The starting design is a 94-residue minibinder that lays its first strand alongside a strand of its target, a POTRA domain of the outer membrane protein assembly factor BamA from Haemophilus influenzae. All structures and changes in binding described here are predictions, not measurements.

Target sequence: FVAKDIRVDGVQGDLEQQIRASLPVRAGQRVTDNDVANIVRSLFVSGRFDDVKAHQEGDVLVVSVVAK

Starting design: SREYVMFFVEIDVAEGEARLLEAMRRRFLEHSDDARAMDRLAELLLEALRDRLDSDEPAVAEVEVGPYEATAYLQRRGDRWHVVILLVRRRPAQ

Here is the predicted structure of the unmutated complex.
């Protein structure tokens, strides 16, 4: 799907911006299921989070993290 | 649409595969209230990984129960099994 926006939940400030900047996709780009799985895995292997979730809300990609 | 969640379990190999099954089951239940599906996912993953638990080489298993798909990435880290799990739930089309 084409992600109109990308939202990052579960963190704030510099960390939210760092996560958003690190994503291989940007708002307005086509996002595949493989892209979402890769985003989730990339964030998870960074070692900073206990859980990483992602889902689509309408045209918005929502990435949710739970810090360690 | 789909929902993705990734988490891990880590178990001392000396505790055995029954402990690994229980650990995976508990982590699955943190992300779904469908207890039968979560129990079955954990059982299928262990069955798929069982003959690789003694190996130092990374292993991958993929299983499906109803609307759920689970992929497990097994790696032995010293005396521990480290299993990273990607759980995907398919939602009905709207």
């Amino acid at each position: 799907f084409v992600a109109k926006d990308i939202r990052v939940d579960g963190v704030q400030g510099d960390l939210e911006q760092q996560i958003r900047a690190s994503l291989p996709v940007r708002a307005g780009q086509r996002v595949t299921d493989n892209d979402v799985a890769n985003i989730v895995r990339s964030l998870f292997v960074s070692g900073r989070f206990d859980d990483v979730k992602a889902h689509q809300e309408g045209d918005v990609l929502v990435v949710s993290v739970v810090a360690k | 649409s789909r929902e993705y969640v990734m988490f891990f379990v880590e178990i001392d190999v000396a505790e055995g595969e029954a402990r690994l099954l229980e650990a995976m089951r508990r982590r699955f239940l943190e992300h779904s209230d469908d207890a039968r599906a979560m129990d079955r996912l954990a059982e299928l993953l262990l069955e798929a990984l069982r003959d690789r638990l003694d190996s130092d080489e990374p292993a991958v298993a993929e299983v499906e129960v109803g609307p759920y798909e689970a992929t497990a990435y097994l790696q032995r880290r010293g005396d521990r099994w480290h299993v990273v799990i990607l759980l995907v739930r398919r939602r009905p089309a709207q």

The binder's Tyr4 and Met6 make backbone hydrogen bonds with the target's Ala54 and Val52. Their side chains reach a target helix, Tyr4 meeting Asp33 and Val36, and Met6 meeting Arg41 and Phe44. Salt bridges join binder Arg2 to target Asp33 and binder Arg27 to target Asp51. This design is the first reference, the running best on which each trial is built.

## Trial 1: Positions 3, 6, 7 and 21

What happens when the binder takes Glu3Leu, Met6Ser, Phe7Tyr and Leu21Glu? It is predicted to bind worse. Serine loses methionine's packing against target Arg41 and Phe44, and in a different pose its backbone pairs with target Ala54 instead of Val52. The long side chain may help hold the strands in register, though this trial does not isolate it.

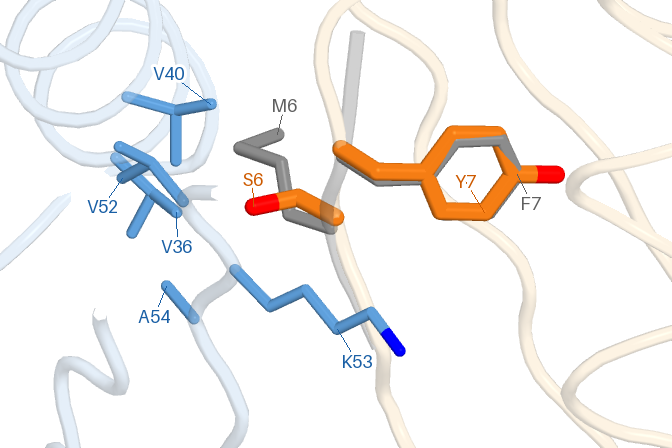
Met6Ser and Phe7Tyr, with the old binder laid onto the new pose, old side chains in gray, new ones in orange, and target residues including Val40, Val52 and Ala54 in blue. Only one of the repeated predictions is pictured each time, with dashes for its possible hydrogen bonds; the discussion ignores those that don't recur across predictions.

## Trial 2: Along the first strand

How do Glu3Ile, Val5Asp, Met6Ala and Phe7Ile fare? Together they give a predicted loss. The binder shifts, and Ile3 finds target Asp33, Val36 and Gln56, but binder Tyr4 loses its backbone bond to target Ala54. Ala6 touches target Val40 in place of Arg41 and Phe44. Aspartate, a poor strand former, may also unsettle the pairing.

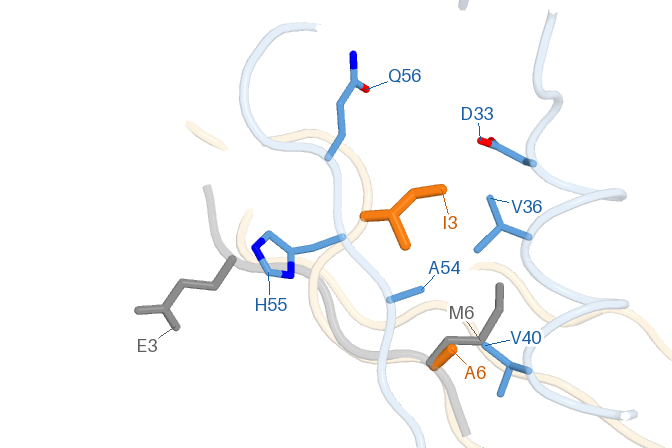
Met6Ala and Glu3Ile, overlaid in the new pose, with target Asp33, Val36, Val40 and His55.

## Trial 3: Positions 4 and 86

Do Tyr4Arg and Leu86Trp suit this surface? Predicted affinity is slightly lower. Arg4 forms a salt bridge with target Asp33 and a hydrogen bond with Gln56, while Trp86 covers target Asp33, Val36 and His55. These contacts belong to a different pose, and apparently fall just short of replacing what is lost, including position 4's backbone bond to target Ala54.

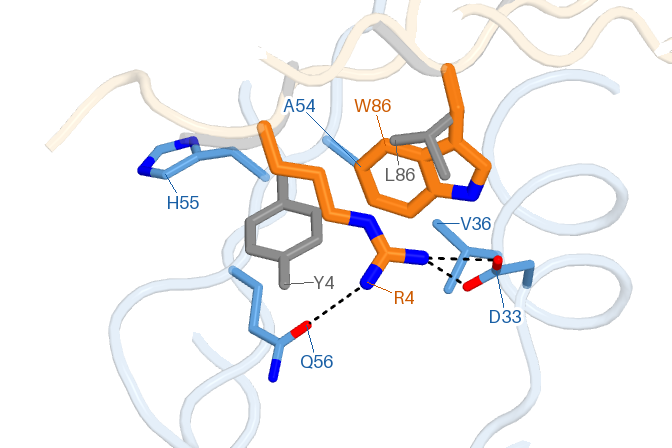
Tyr4Arg and Leu86Trp, overlaid in the new pose, with target Asp33, Val36, His55 and Gln56.

## Trial 4: Positions 4 and 5

What about Tyr4Leu with Val5Trp? The pair is expected to hurt. In the reference, Tyr4 hydrogen-bonds to target Asp33, which a leucine side chain cannot do, and Val5 rests against target Lys53. The variant cannot be placed reliably, so its contacts offer no explanation.

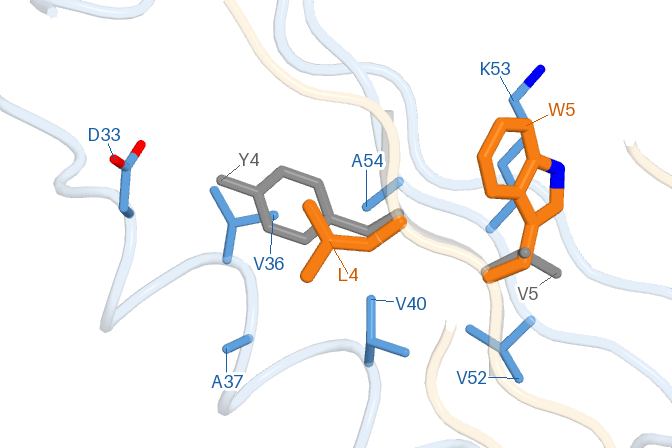
Tyr4Leu and Val5Trp with target Asp33, Val36, Lys53 and Ala54.

## Trial 5: Serine and tryptophan

Suppose one side chain shrinks and another grows, as in Tyr4Ser and Phe8Trp? The result is a predicted loss. In a new pose, Trp8 lies against target Phe44 and Val52 and hydrogen-bonds to Asp51, but Ser4 only grazes the target strand. Bulk at position 8 seems a poor substitute for a ring at position 4.

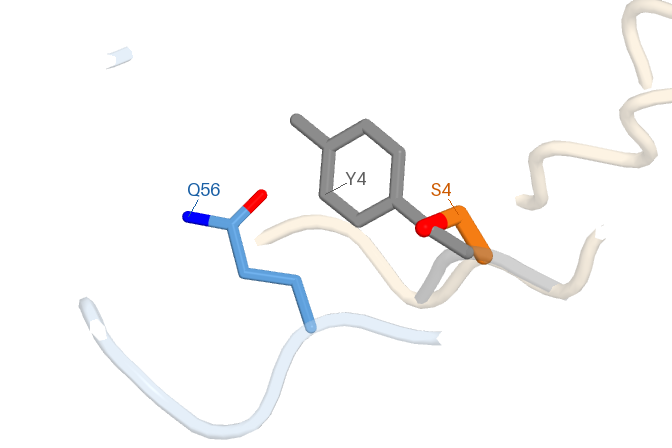
Tyr4Ser, overlaid in the new pose, with target Gln56.

## Trial 6: Positions 5, 6, 8 and 84

Where do Val5Asp, Met6Trp, Phe8Val and Val84Phe lead? They lead to lower predicted affinity. The original residues at 6, 8 and 84 all touch target Phe44, so two new rings might crowd that cluster. Without a dependable pose, this remains a guess.

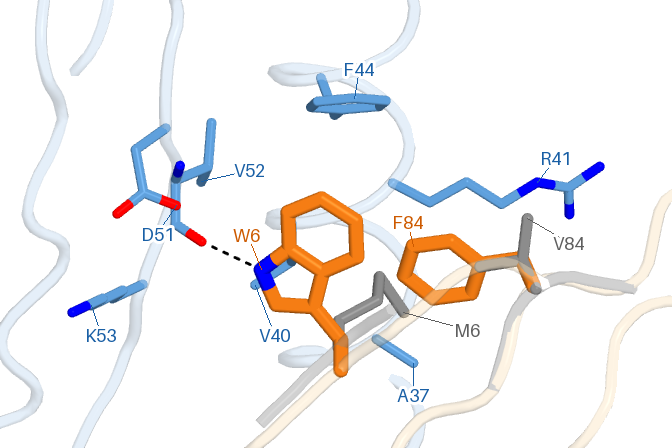
Met6Trp and Val84Phe, overlaid in the new pose, with target Val40, Arg41 and Phe44.

## Trial 7: Positions 8 and 27

How does Phe8Trp do alongside Arg27His? This variant is predicted to bind worse, and its placement is uncertain. In the reference, Arg27 holds target Asp51 and the backbone of Asp50. Histidine, shorter and mostly uncharged, probably cannot do the same, although the tryptophan may share the blame.

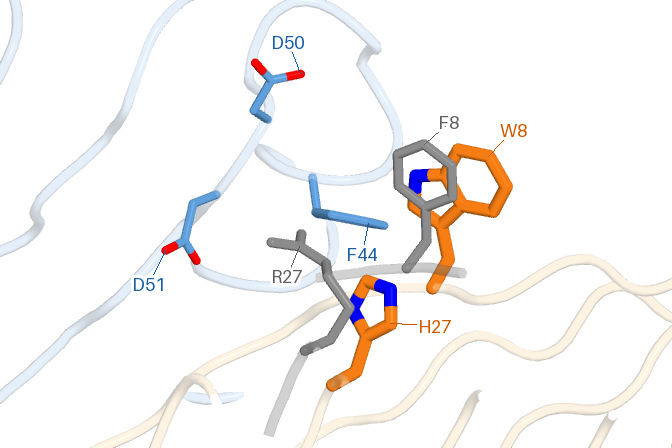
Phe8Trp and Arg27His with target Phe44, Asp50 and Asp51.

## Trial 8: Two leucines

What follows from Tyr4Leu and Phe7Leu? They are expected to hurt. Leu4 touches target Asp33 but lacks tyrosine's hydrogen bonds and its contact with target Val36. As the binder shifts, Met6 loses target Phe44 and its backbone bond to Val52. A ring at position 4 may help seat the whole strand.

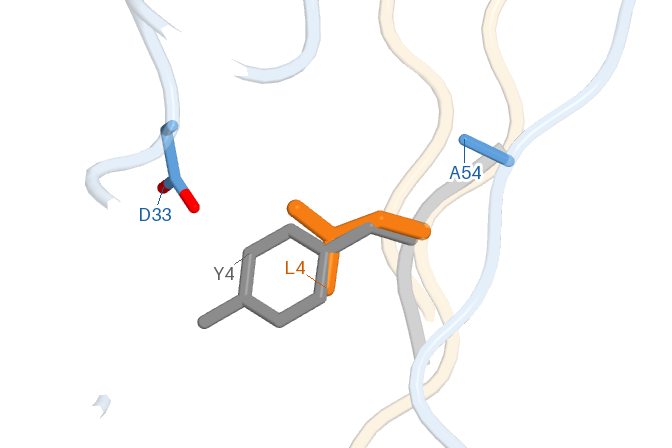
Tyr4Leu, overlaid in the new pose, with target Asp33 and Ala54.

## Trial 9: Positions 66 and 84

What do Gly66Leu and Val84Glu bring? Predicted affinity is about the same, and the reference stays. Position 84 trades packing against target Phe44 for a salt bridge with Arg41, while Leu66 makes no lasting contact. Among other rearrangements, binder Met6 loses target Phe44 and binder Arg27 loses target Asp50 and Asp51, so gains and losses plausibly cancel.

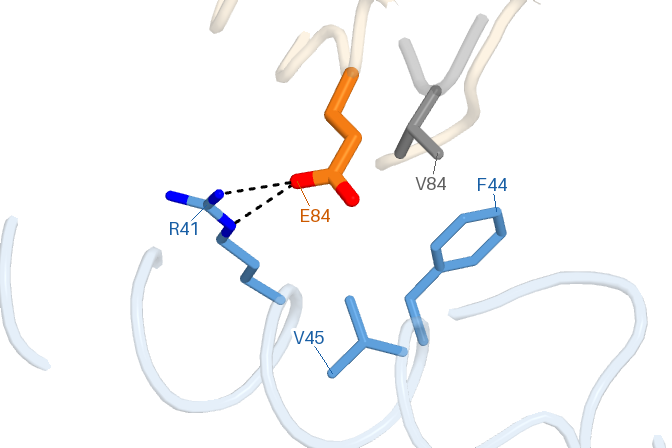
Val84Glu with target Arg41, Phe44 and Val45.

## Trial 10: Tryptophan and alanine

And if position 4 grows while position 8 shrinks, through Tyr4Trp and Phe8Ala? This is a predicted gain, and the design becomes the reference. Trp4 keeps the backbone bond to target Ala54 and spreads across Asp33, Val36, Ala37 and Ala54, while Ala8 still reaches target Phe44. The broad indole probably fills the space between the target's helix and strand more fully, though neither mutation is tested alone.

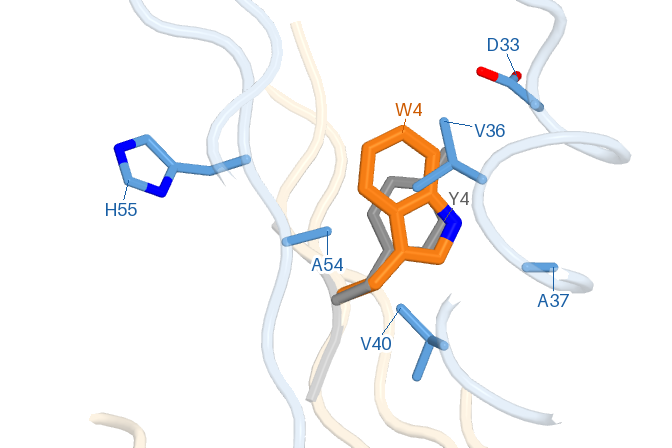
Tyr4Trp with target Asp33, Val36, Ala37 and Ala54.

## Trial 11: Positions 4, 6, 27 and 84

How does this reference respond to Trp4Tyr, Met6Ala, Arg27Lys and Val84Glu? Predicted affinity is lower. Tyr4 touches the same residues as tryptophan, but Ala6 loses target Val40 and Arg41, and Lys27 drops the salt bridge to target Asp51 despite keeping its charge. The new bridge from Glu84 to target Arg41 apparently cannot compensate.

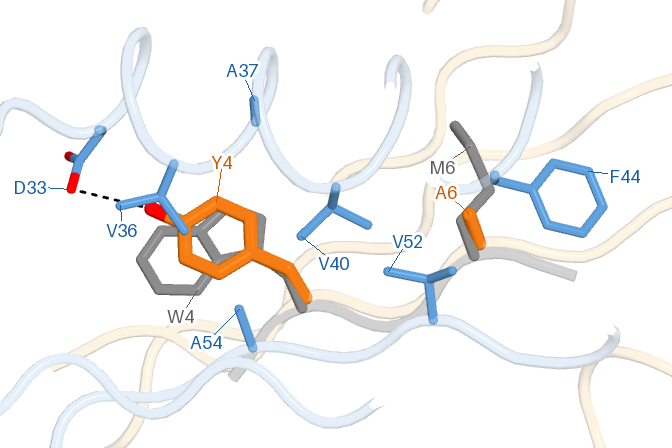
Trp4Tyr and Met6Ala with target Asp33, Val36, Val40 and Phe44.

## Trial 12: Positions 73 and 84

What is the effect of Tyr73Trp with Val84Pro? It is a large predicted loss. The binder adopts another pose, with Pro84 against target Arg41 instead of Phe44 and Trp73 lacking a steady partner. Proline removes a backbone hydrogen-bond donor, which might disturb the binder's fourth strand in this particular sequence.

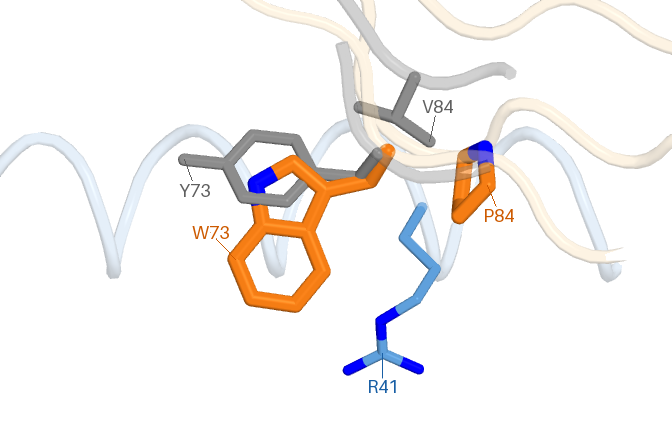
Val84Pro and Tyr73Trp, overlaid in the new pose, with target Arg41.

## Trial 13: Positions 4 and 7

Which way do Trp4Phe and Phe7Arg tip the balance? Predicted affinity is essentially unchanged, and neither is kept. Arg7 gains a salt bridge with target Asp51 but sits near the positive Lys53. The binder shifts, Phe4 lacks the backbone bond to target Ala54, and binder Arg2 loses its bridge to target Asp33, perhaps offsetting the gain.

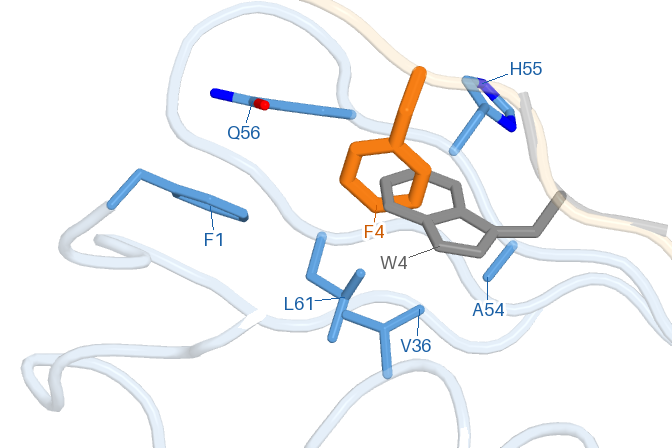
Trp4Phe, overlaid in the new pose, with target Val36, Ala54, His55 and Gln56.

## Trial 14: Positions 3, 28, 73 and 84

What if Tyr73Trp and Val84Pro come with Glu3Phe and Phe28Leu? The design is predicted to bind better, and all four enter the reference. Phe3 lies against target His55, as glutamate did, Trp73 rests on target Arg41, and Pro84 only brushes target Phe44. Leu28 has no stable target contact.

Since trial 12 differs only by Glu3Phe and Phe28Leu, one or both must account for the reversal. A ring may suit target His55, or Leu28 may adjust the binder's internal packing.

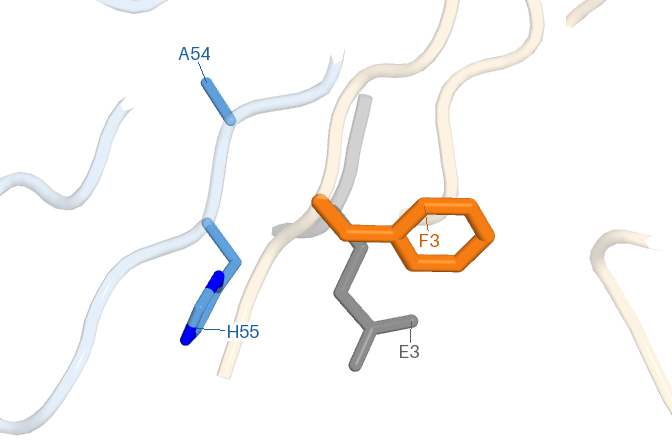
Glu3Phe with target Ala54 and His55.

## Trial 15: Two glutamates

How do Phe3Glu and Val88Glu compare with that reference? They are expected to hurt. Glu3 only skims target Ala54 and His55, losing the ring's packing, and position 88 makes no steady contact before or after. This supports a role for Phe3, although Glu88 could also weaken its own strand.

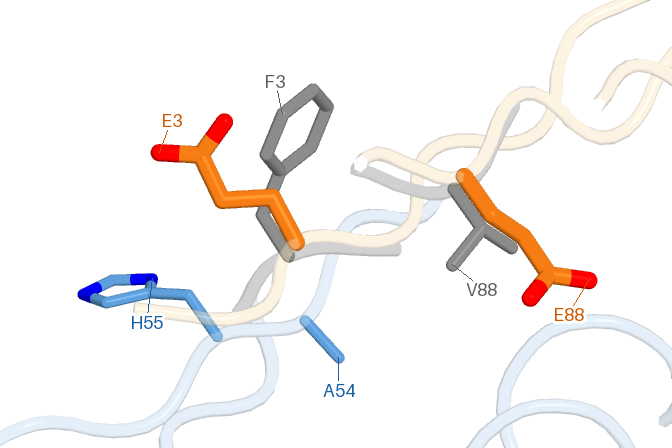
Phe3Glu and Val88Glu with target Ala54 and His55.

## Trial 16: Positions 10 and 86

What comes of Glu10Asp and Leu86Asn? Predicted affinity is higher, and both are carried forward. Leu86 only grazes target Ala37 and Val40, and neither new residue holds a target contact. Some packing even disappears, including binder Ala8 against target Phe44 and binder Trp73 against target Arg41. The contacts do not explain this result.

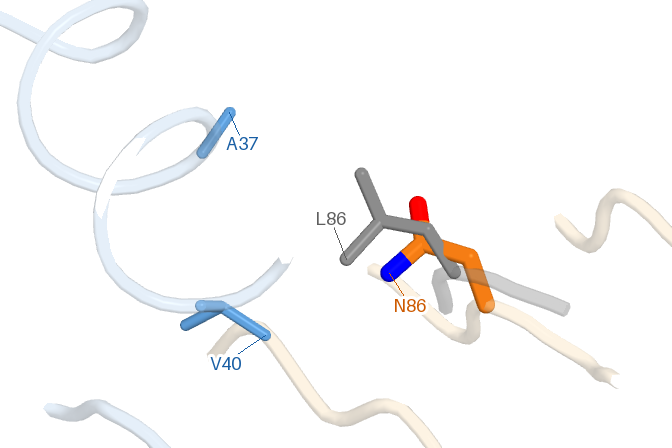
Leu86Asn with target Ala37 and Val40.

## Trial 17: Positions 4, 6, 7 and 39

How does the binder fare with Trp4Tyr, Met6Ser, Phe7Pro and Asp39Glu? It is predicted to bind far worse, and no trustworthy pose emerges. In the reference, Trp4 and Met6 supply both strand pairing and packing against the target helix. Shrinking both while putting proline in the same strand plausibly undermines that arrangement.

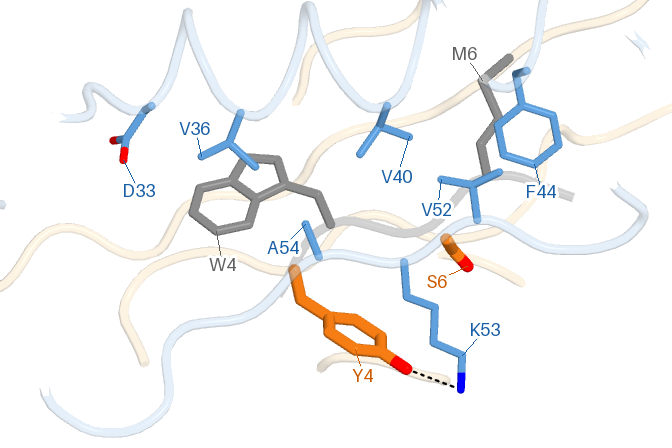
Trp4Tyr and Met6Ser with target Val36, Phe44, Val52 and Ala54.

## What the target wants

The best design comes from trial 16 and is predicted to bind far better than the start, with a confidently modelled interface. It carries Glu3Phe, Tyr4Trp, Phe8Ala, Glu10Asp, Phe28Leu, Tyr73Trp, Val84Pro and Leu86Asn.

Final design: SRFWVMFAVDIDVAEGEARLLEAMRRRLLEHSDDARAMDRLAELLLEALRDRLDSDEPAVAEVEVGPYEATAWLQRRGDRWHVPINLVRRRPAQ

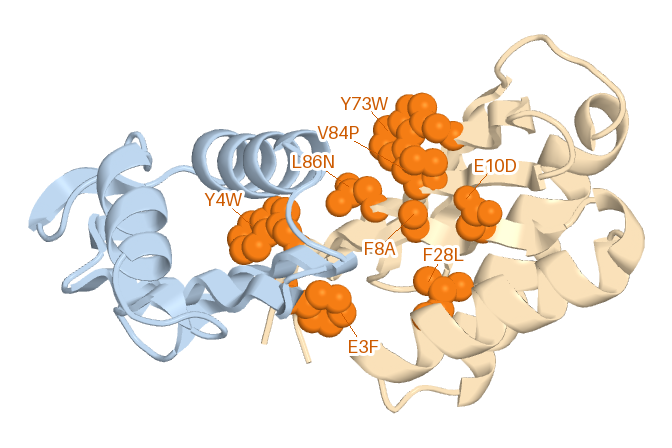
The final complex, with the target pale blue, the binder pale orange and side chains that differ from the start as orange spheres.

The predictions favor a binder strand paired through positions 4 and 6 with target Ala54 and Val52. They favor a broad aromatic at 4, with tryptophan covering target Asp33, Val36, Ala37 and Ala54, and a long, flexible methionine at 6 against target Phe44. Nonpolar residues suit positions 3 and 5, where phenylalanine and valine both end up against target Lys53, while position 8 can be small. Around this core, binder Arg2 and Arg27 retain salt bridges to target Asp33 and Asp51, and binder His31 hydrogen-bonds to the latter.

The predictions disfavor designs with leucine or serine at 4, serine or alanine at 6, aspartate at 5, proline at 7 or a replacement for Arg27, and new contacts bring no predicted gain when the binder moves out of its pose. Every trial combines mutations, so these preferences depend on context: the same pair at 73 and 84 appears in both a large predicted loss and a predicted gain.